# Nanobody design against the small FeS subunit of nicotinate dehydrogenase

The target was the small iron-sulfur subunit of a nicotinate dehydrogenase from Spirochaetota, possibly a single domain of it. The site combined strands and loops from the first half of the chain with helices from the second.

Target sequence: MNIEFFLNGNLQRIAITSVQRAFDVLVDQCGIKSLSEICPDSECSNCLILYDGRLVQSYILPAFLLRERHIETIENFTKSKEYGILSAEFDKEGLLSCAYCNNSLMLVAIHLIQRSLSPSWHEISDILASLHCSHIDPRAFADALSKVIQQLPIARKTP

Starting nanobody (123 residues): QVQLQESGGGLVQAGGSLRLSCTASGRTFSILTMGWFRQAPGKDREFVAAINLSIGSTDNAGSVKGRFTISRDNAKNTVYLQMNSLKPEDTAVYYCAAHPGSYIIFVFDFAYWGQGTQVTVSS

Computed backbone of the complex, before any changes:
């Protein structure tokens, strides 16, 4: 079965099987390294992607659901100054201590900022609670994210 | 490649309404986000509103919140900006923009831009 989708702004044309997951396609056929460096064990298996702007675990998503969708991985963001600000603050606060979760945690932070410049505690805690990683301190995450938002140039405003 | 064509601009009295339209053509399935920007003479281009074409979520600049509404018709590859309670300060060239991704917060560099449509609000 051949599918087309957009990965980090680039058209992909990939042959898939019915048993493949989005993770398999992105790692094995698209060469996404941020996903391939993690998930050796299910305990910290957070392989998040943005699926049309929504956070999805790529190892749960069947590959055929990639068809005609816009997929964004952390590689899409790493060259921006704003990513540098986020990464530096999270590193300073000790949030980037787990190699298996770091890229997914960064993607969660990016997702929250895209939706609102002042994400609520409930929003933050709900997303973090859905992750399969016990190493994340939600209070430290929320505090660090608030500091990042104060440093960002305002691109748009939500009251 | 994607082409954007705005329409619906014009002259209107303060307190009036206009509806802008932007139709996308070409490789339109490559676009995730569409939006509106405006530029008054001698000023920087500013964000007005954006919509995620897949999930329908919207964002508005604070200066137009409650007065402007962005919406879409995916079957027509068209995005609308309904502008109500117009003020002379809303006078500008309005630009449609489109982007293949969801991340727009730090850079106003949408990948595709229209030619713009003039909106003039008279007192």
């Amino acid at each position: 079965m051949n599918i087309e989708f957009f990965l980090n702004g680039n058209l992909q044309r990939i042959a898939i099987t019915s048993v493949q997951r989005a993770f398999d396609v992105l790692v094995d056929q698209c060469g996404i390294k941020s996903l391939s460096e993690i998930c050796p064990d299910s305990e910290c298996s957070n392989c998040l992607i943005l699926y049309d702007g929504r956070l999805v675990q790529s190892y749960i998503l069947p590959a055929f659901l990639l068809r005609e969708r816009h997929i964004e991985t952390i590689e899409n963001f790493t060259k921006s100054k704003e990513y540098g600000i986020l990464s530096a603050e999270f590193d300073k606060e000790g949030l980037l201590s787990c190699a298996y979760c770091n890229n997914s945690l960064m993607l969660v932070a990016i997702h929250l900022i895209q939706r609102s410049l002042s994400p609520s505690w409930h929003e933050i805690s709900d997303i973090l609670a859905s992750l399969h990683c016990s190493h994340i301190d939600p209070r430290a995450f929320a505090d660090a994210l608030s500091k990042v938002i104060q440093q960002l140039p305002i691109a748009r405003k939500t009251p | 490649q994607v082409q954007l064509q705005e329409s619906g601009g014009g002259l209107v009295q303060a307190g009036g309404s206009l509806r802008l339209s932007c139709t996308a053509s070409g490789r339109t399935f490559s676009i995730l986000t569409m939006g509106w920007f405006r530029q008054a003479p001698g000023k920087d281009r500013e964000f007005v509103a954006a919509i995620n074409l897949s999930i329908g979520s919207t964002d508005n600049a604070g200066s137009v919140k409650g007065r402007f509404t962005i919406s879409r018709d995916n079957a027509k590859n068209t995005v609308y900006l309904q502008m109500n309670s117009l003020k002379p300060e809303d006078t500008a060239v309005y630009y449609c923009a489109a982007h293949p991704g969801s991340y727009i917060i730090f850079v106003f560099d949408f990948a595709y831009w229209g030619q713009g449509t003039q909106v003039t609000v008279s007192s």

Numbering is sequential along each chain and follows no antibody scheme. All structures were computed, and each mutation's effect came from comparing modelled interfaces, with nothing measured.

## 1. Position 59 in CDR2

The first mutation was D to Q at position 59, where the aspartate formed a salt bridge with target R156. The mutant was predicted to bind better and became the working design.

Q59 hydrogen-bonded to the backbone of target Q114, and the nanobody settled differently. Binder F47 reached target I154, and binder F106 gained target Y83 and a backbone hydrogen bond to S80. Binder S102 and F108 lost their links to target Q114 and A155, respectively. The benefit may have come from this resettling more than from the glutamine's own bond.

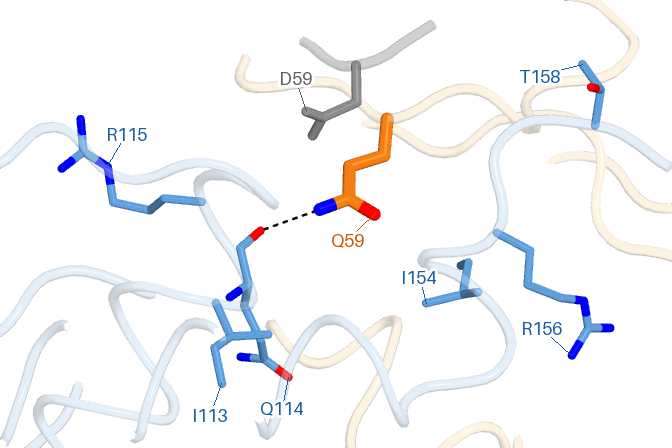
D to Q at position 59 near target Q114, R115 and R156, with the old side chain gray, the new one orange and target residues blue. Throughout, dashed lines are the polar contacts of just the one model drawn; the description keeps to bonds found in a majority of the models.

## 2. Position 106 in CDR3

This step changed F to K at position 106. The phenylalanine sat among target F77, E82, Y83, L86, I110 and I113, with its backbone bonded to S80. Predicted binding was sharply reduced.

K106 touched only target P153. A charged side chain was probably a poor substitute for a ring in this largely hydrophobic pocket.

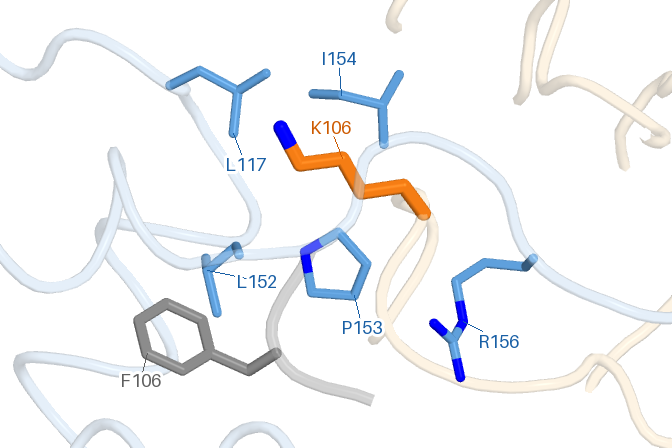
F to K at position 106 near target L152, P153 and I154, with the old binder overlaid on the new pose.

## 3. Position 105 in CDR3

The mutation I to F at position 105 replaced a side chain resting against target I113, L152 and I154. Predicted binding was essentially unchanged, and the working design kept isoleucine.

F105 held on to I113 and exchanged the other two for L117, apparently an even trade of hydrophobic contacts.

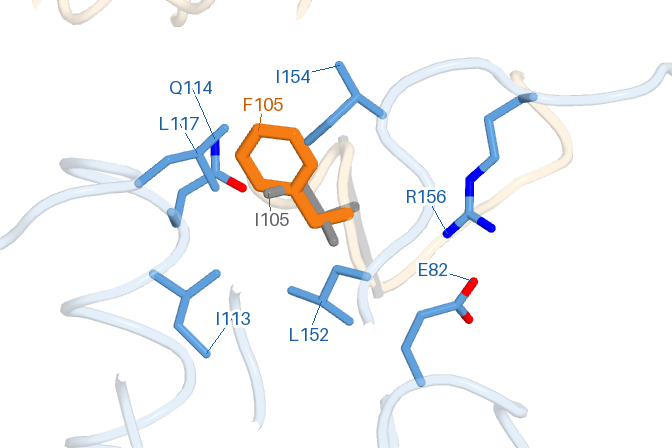
I to F at position 105 among target I113, L117, L152 and I154.

## 4. Position 106 in CDR3

F to Y at position 106 added a hydroxyl to the ring lodged between target F77, Y83, L86 and their neighbours. The modelled interface deteriorated.

The nanobody moved, Y106 lay outside the pocket against target L117 and I154, and binder F47 lost I154. The pocket may have lacked room or a polar partner for the hydroxyl.

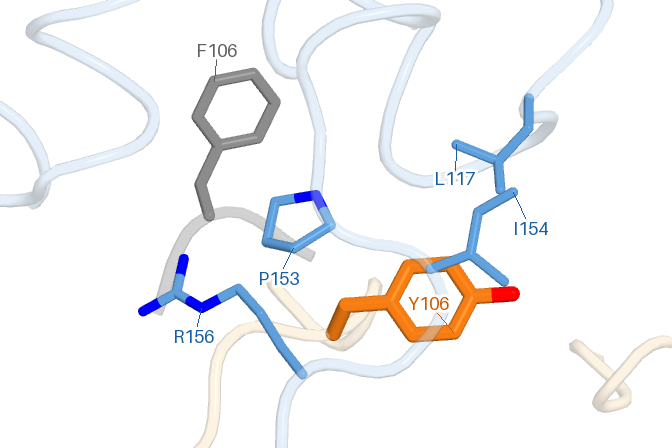
F to Y at position 106 near target L117 and I154, with the old binder superposed on the new pose.

## 5. Position 27 in CDR1

Next came R to T at position 27, where the arginine had no consistent partner on the target. The mutant was predicted to bind much worse.

T27 only grazed target F6, and the binding position changed. Binder F29 and S30 left F6, and F29 lost its backbone bond to target H70. Binder I31 moved onto both, while binder F108 met target K79. R27 may have supported the shape of CDR1, though its own contacts offered no explanation.

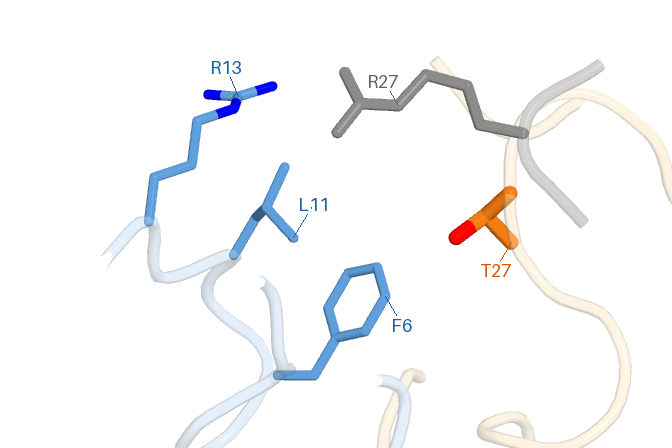
R to T at position 27 beside target F6, L11 and R13.

## 6. Position 101 in CDR3

G to E at position 101 altered a residue in faint contact with target E72. The mutation was predicted to weaken binding greatly.

The nanobody could no longer be placed reliably, so its contacts were unknown. Repulsion between the new carboxylate and E72 was a plausible cause.

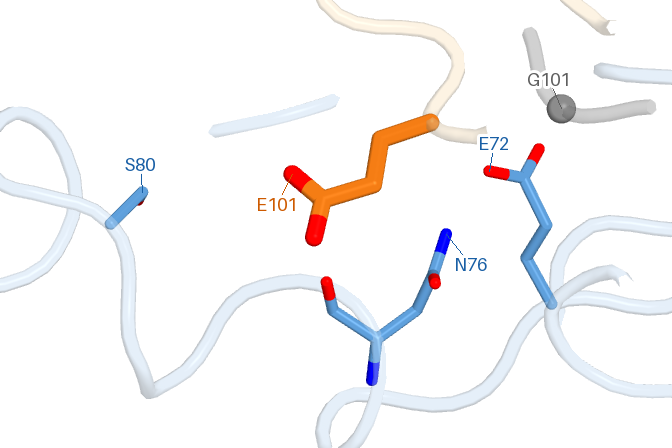
G to E at position 101 near target E72, N76 and S80.

## 7. Position 103 in CDR3

This step made the mutation Y to N at position 103, whose ring lay against target N76 and F77. The modelled interface improved, and the mutation entered the working design.

N103 kept F77, reached target Q114 and hydrogen-bonded to the backbone of target I110. A short amide seemed to suit this spot, supplying a bond that the ring had not made.

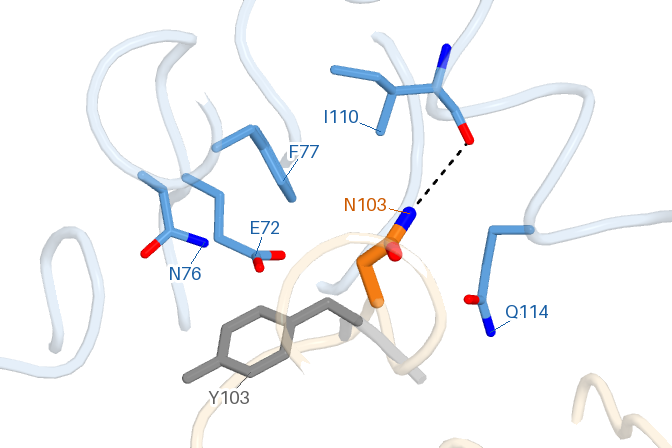
Y to N at position 103 with target N76, F77, I110 and Q114.

## 8. Position 105 in CDR3

I to L at position 105 rearranged the branching of a side chain that now touched target I113 and I154. Predicted binding was reduced.

L105 contacted I113 and Q114 but not I154, and binder N103 lost its bond to target I110. Hydrophobicity alone seemed insufficient, and leucine's shape may have disturbed the loop.

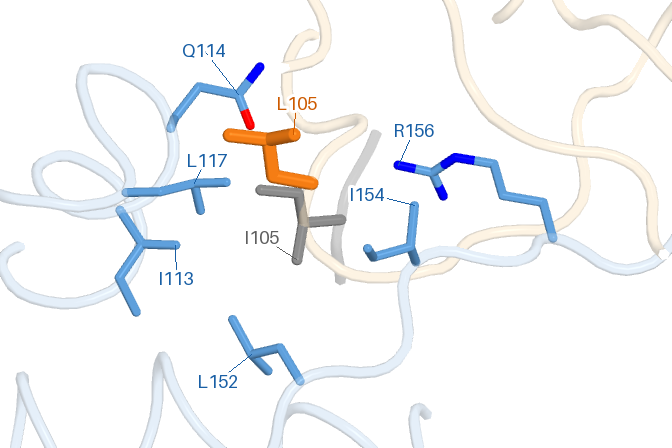
I to L at position 105 near target I113, Q114 and I154.

## 9. Position 106 in CDR3

F to W at position 106 enlarged the ring held in the pocket around target F77, Y83, L86 and I110. This variant was predicted to bind worse.

W106 stayed in the pocket and added target Q114, but lost L86 and the S80 bond. Binder N103 let go of target I110 and Q114, and binder I104 lost its backbone bond to Q114, although binder S30 gained one to target H70. The indole was probably too bulky to fit without displacing its neighbours.

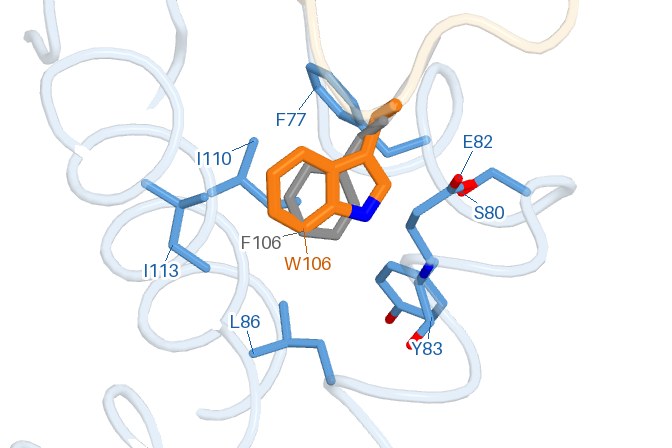
F to W at position 106 among target F77, Y83, L86, I110 and I113.

## 10. Position 32 in CDR1

The mutation L to Y at position 32 replaced a leucine nestled against target D52 and H70. The modelled interface deteriorated severely.

No dependable binding arrangement emerged. The space beside those two residues may have been too tight for tyrosine.

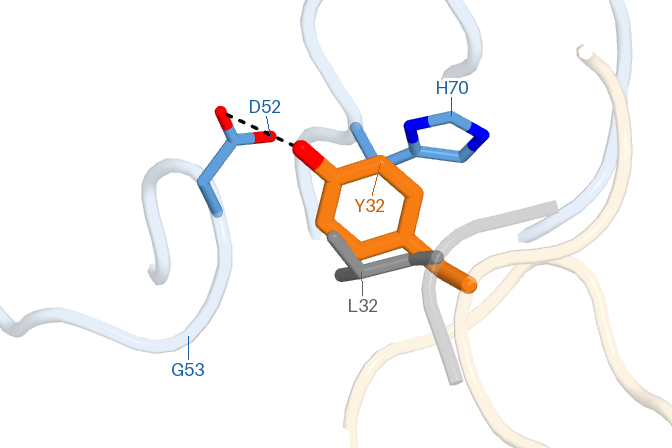
L to Y at position 32 beside target D52, G53 and H70.

## 11. Position 29 in CDR1

F to L at position 29 changed a residue that touched target F6 and E68 and bonded through its backbone to H70. The mutation was predicted to strengthen binding and was carried forward.

L29 retained only the H70 bond. Fewer contacts did not explain the gain, though the smaller side chain may have let CDR1 sit more comfortably.

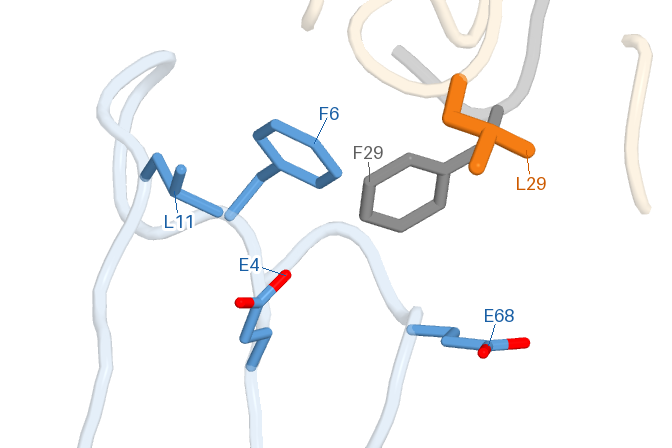
F to L at position 29 near target F6, L11 and E68.

## 12. Position 99 in CDR3

H to R at position 99 involved a residue without regular contact with the target. Predicted binding stayed about level, so histidine remained.

R99 found no lasting partner either, which probably explained the tolerance. Elsewhere, binder F108 gained target R156, and binder N103 lost its bond to target I110.

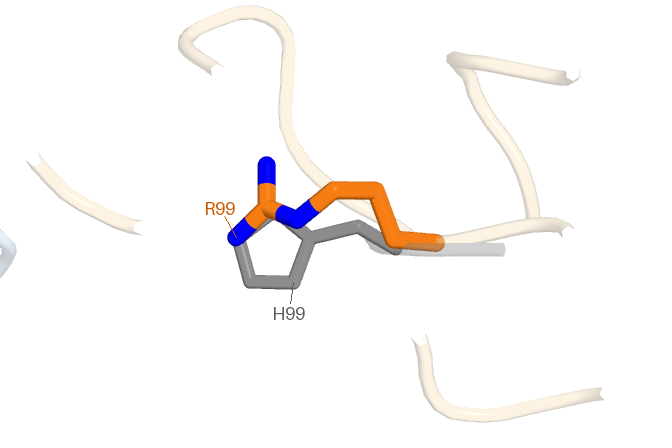
H to R at position 99, with no target residue near enough to draw.

## 13. Position 105 in CDR3

I to F at position 105 was tried on the updated working design, where isoleucine touched target I113 and I154. The modelled interface was comparable, and the mutation was not kept.

F105 added target Q114, L117 and L152, binder Q59 bonded to the backbone of target R115, and binder R27 drew away from the like charge of target R13. The patch evidently had room for a ring, but the extra contacts brought no clear benefit.

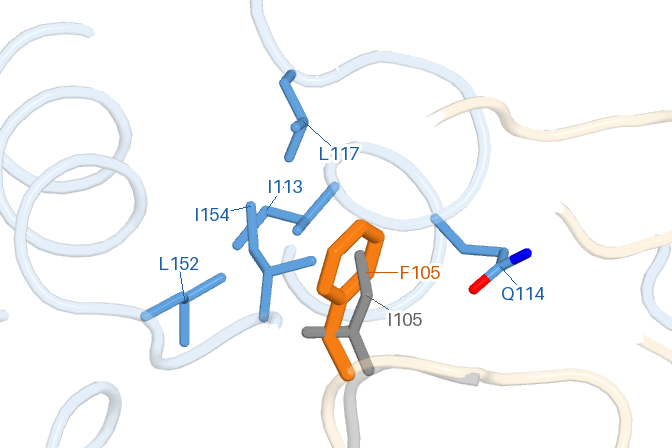
I to F at position 105 against target I113, Q114, L117, L152 and I154.

## 14. Position 103 in CDR3

N to Y at position 103 reversed step 7, removing the amide that touched target F77 and Q114 and bonded to the I110 backbone. The reversal was predicted to weaken binding.

Y103 spread across target L50, F77, I110, H111 and Q114 without that bond. Binder I105 gained target E82, but binder S102 lost its backbone bond to target Q114. Well-placed hydrogen bonds appeared to matter more here than broad contact.

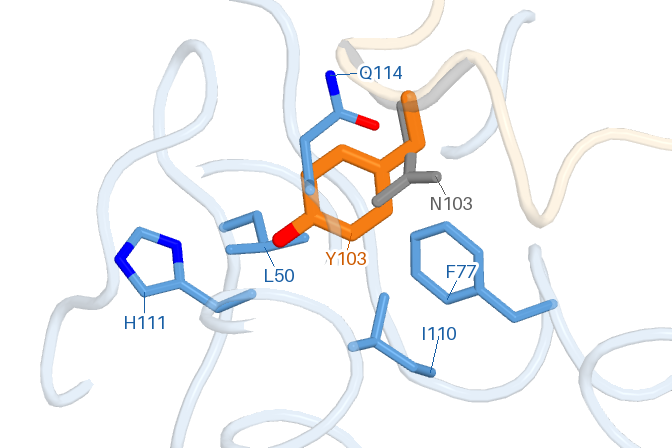
N to Y at position 103 among target L50, F77, I110, H111 and Q114.

## 15. Position 59 in CDR2

Q to D at position 59 restored the starting residue in place of a glutamine bonded to both the backbone and side chain of target Q114. Predicted binding hardly changed, and glutamine stayed.

D59 still hydrogen-bonded to Q114, without returning to target R156, while binder S102 lost its backbone bond to Q114. The advantage seen in step 1 therefore seemed to depend on the rest of the design.

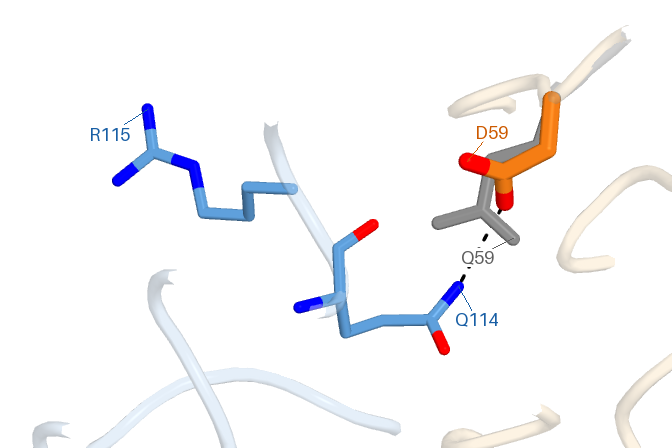
Q to D at position 59 beside target Q114 and R115.

## 16. Position 102 in CDR3

This step changed S to P at position 102. The serine bonded to target E72 and Q114 through its backbone, and to E72 through its side chain. The mutant was predicted to bind far worse.

Its placement on the target was too uncertain to interpret. Proline lacks both a backbone NH and a hydroxyl, so it probably broke this network, and it may also have distorted the loop.

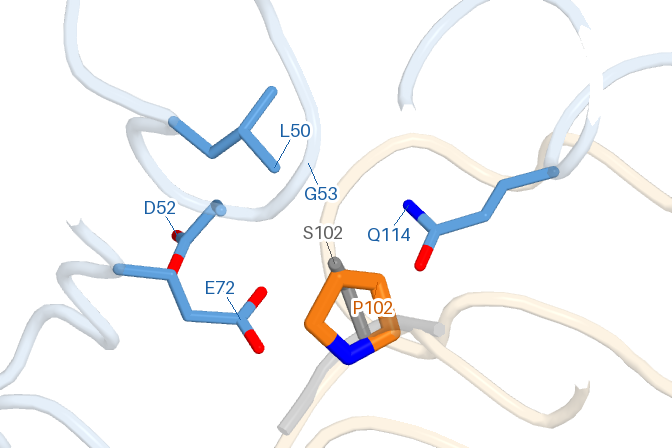
S to P at position 102 near target D52, E72 and Q114.

## 17. Position 103 in CDR3

N to R at position 103 lengthened and charged the side chain lying by target F77, I110 and Q114. Predicted binding fell steeply.

R103 hydrogen-bonded to target N76 instead. Binder I104 lost its bond to target Q114, and binder F106 lost target Y83. Like tyrosine, arginine may have been too large for the spot, and it seemed to unsettle the neighbouring residues.

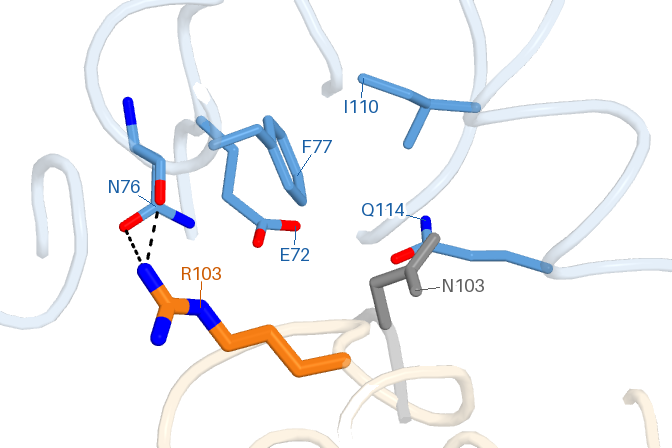
N to R at position 103 with target N76, F77, I110 and Q114.

## 18. Position 101 in CDR3

G to Y at position 101 put a ring where glycine only brushed target E72. The modelled interface neither improved nor deteriorated appreciably, and glycine was retained.

Y101 rested against target N8, G9 and N76. With this much bulk tolerated, charge looked a likelier cause than size for the result in step 6.

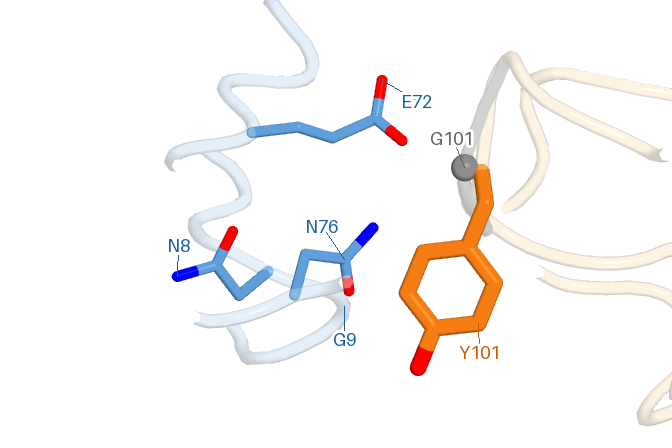
G to Y at position 101 near target N8, G9, E72 and N76.

## The final design and what the target favored

The best design was the working design from step 11, carrying F to L at position 29, D to Q at position 59 and Y to N at position 103. It was predicted to bind far better than the starting nanobody, and its interface was modelled with confidence.

Final sequence: QVQLQESGGGLVQAGGSLRLSCTASGRTLSILTMGWFRQAPGKDREFVAAINLSIGSTQNAGSVKGRFTISRDNAKNTVYLQMNSLKPEDTAVYYCAAHPGSNIIFVFDFAYWGQGTQVTVSS

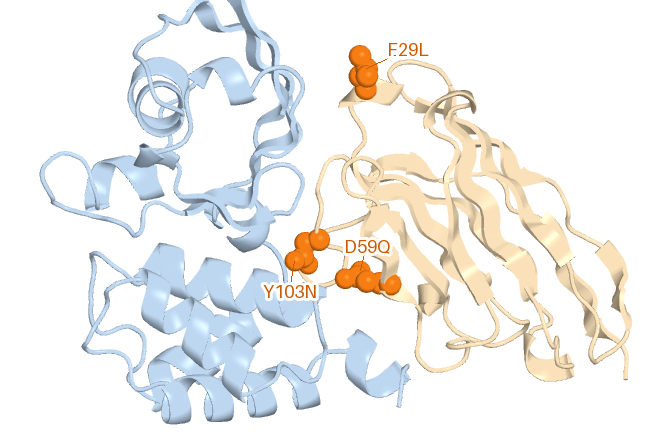
The final complex, with the target pale blue, the binder pale orange and the side chains that differ from the start as orange spheres.

In the predictions, CDR3 carried much of the interface. They favored phenylalanine at binder position 106, filling the pocket of target F77, E82, Y83, L86, I110 and I113. Before it came a run of hydrogen bonds: binder S102 to target E72 and Q114, a short amide at 103 to the target I110 backbone, and the binder I104 backbone to Q114. Position 105 suited isoleucine or phenylalanine against target I113.

In CDR1, the predictions favored leucine at 29 and 32, near target H70, and keeping arginine at 27 despite nearby target R13. In CDR2, binder N52 and S54 bonded to target D52, though neither was varied, and in the final design either glutamine or aspartate at 59 could reach target Q114.

The predictions argued against lysine, tyrosine or tryptophan at binder position 106, leucine at 105, tyrosine or arginine at 103, proline at 102, glutamate at 101, tyrosine at 32 and threonine at 27. Overall, they favored side chains that fitted closely and preserved the hydrogen bonds over those that simply touched more of the target.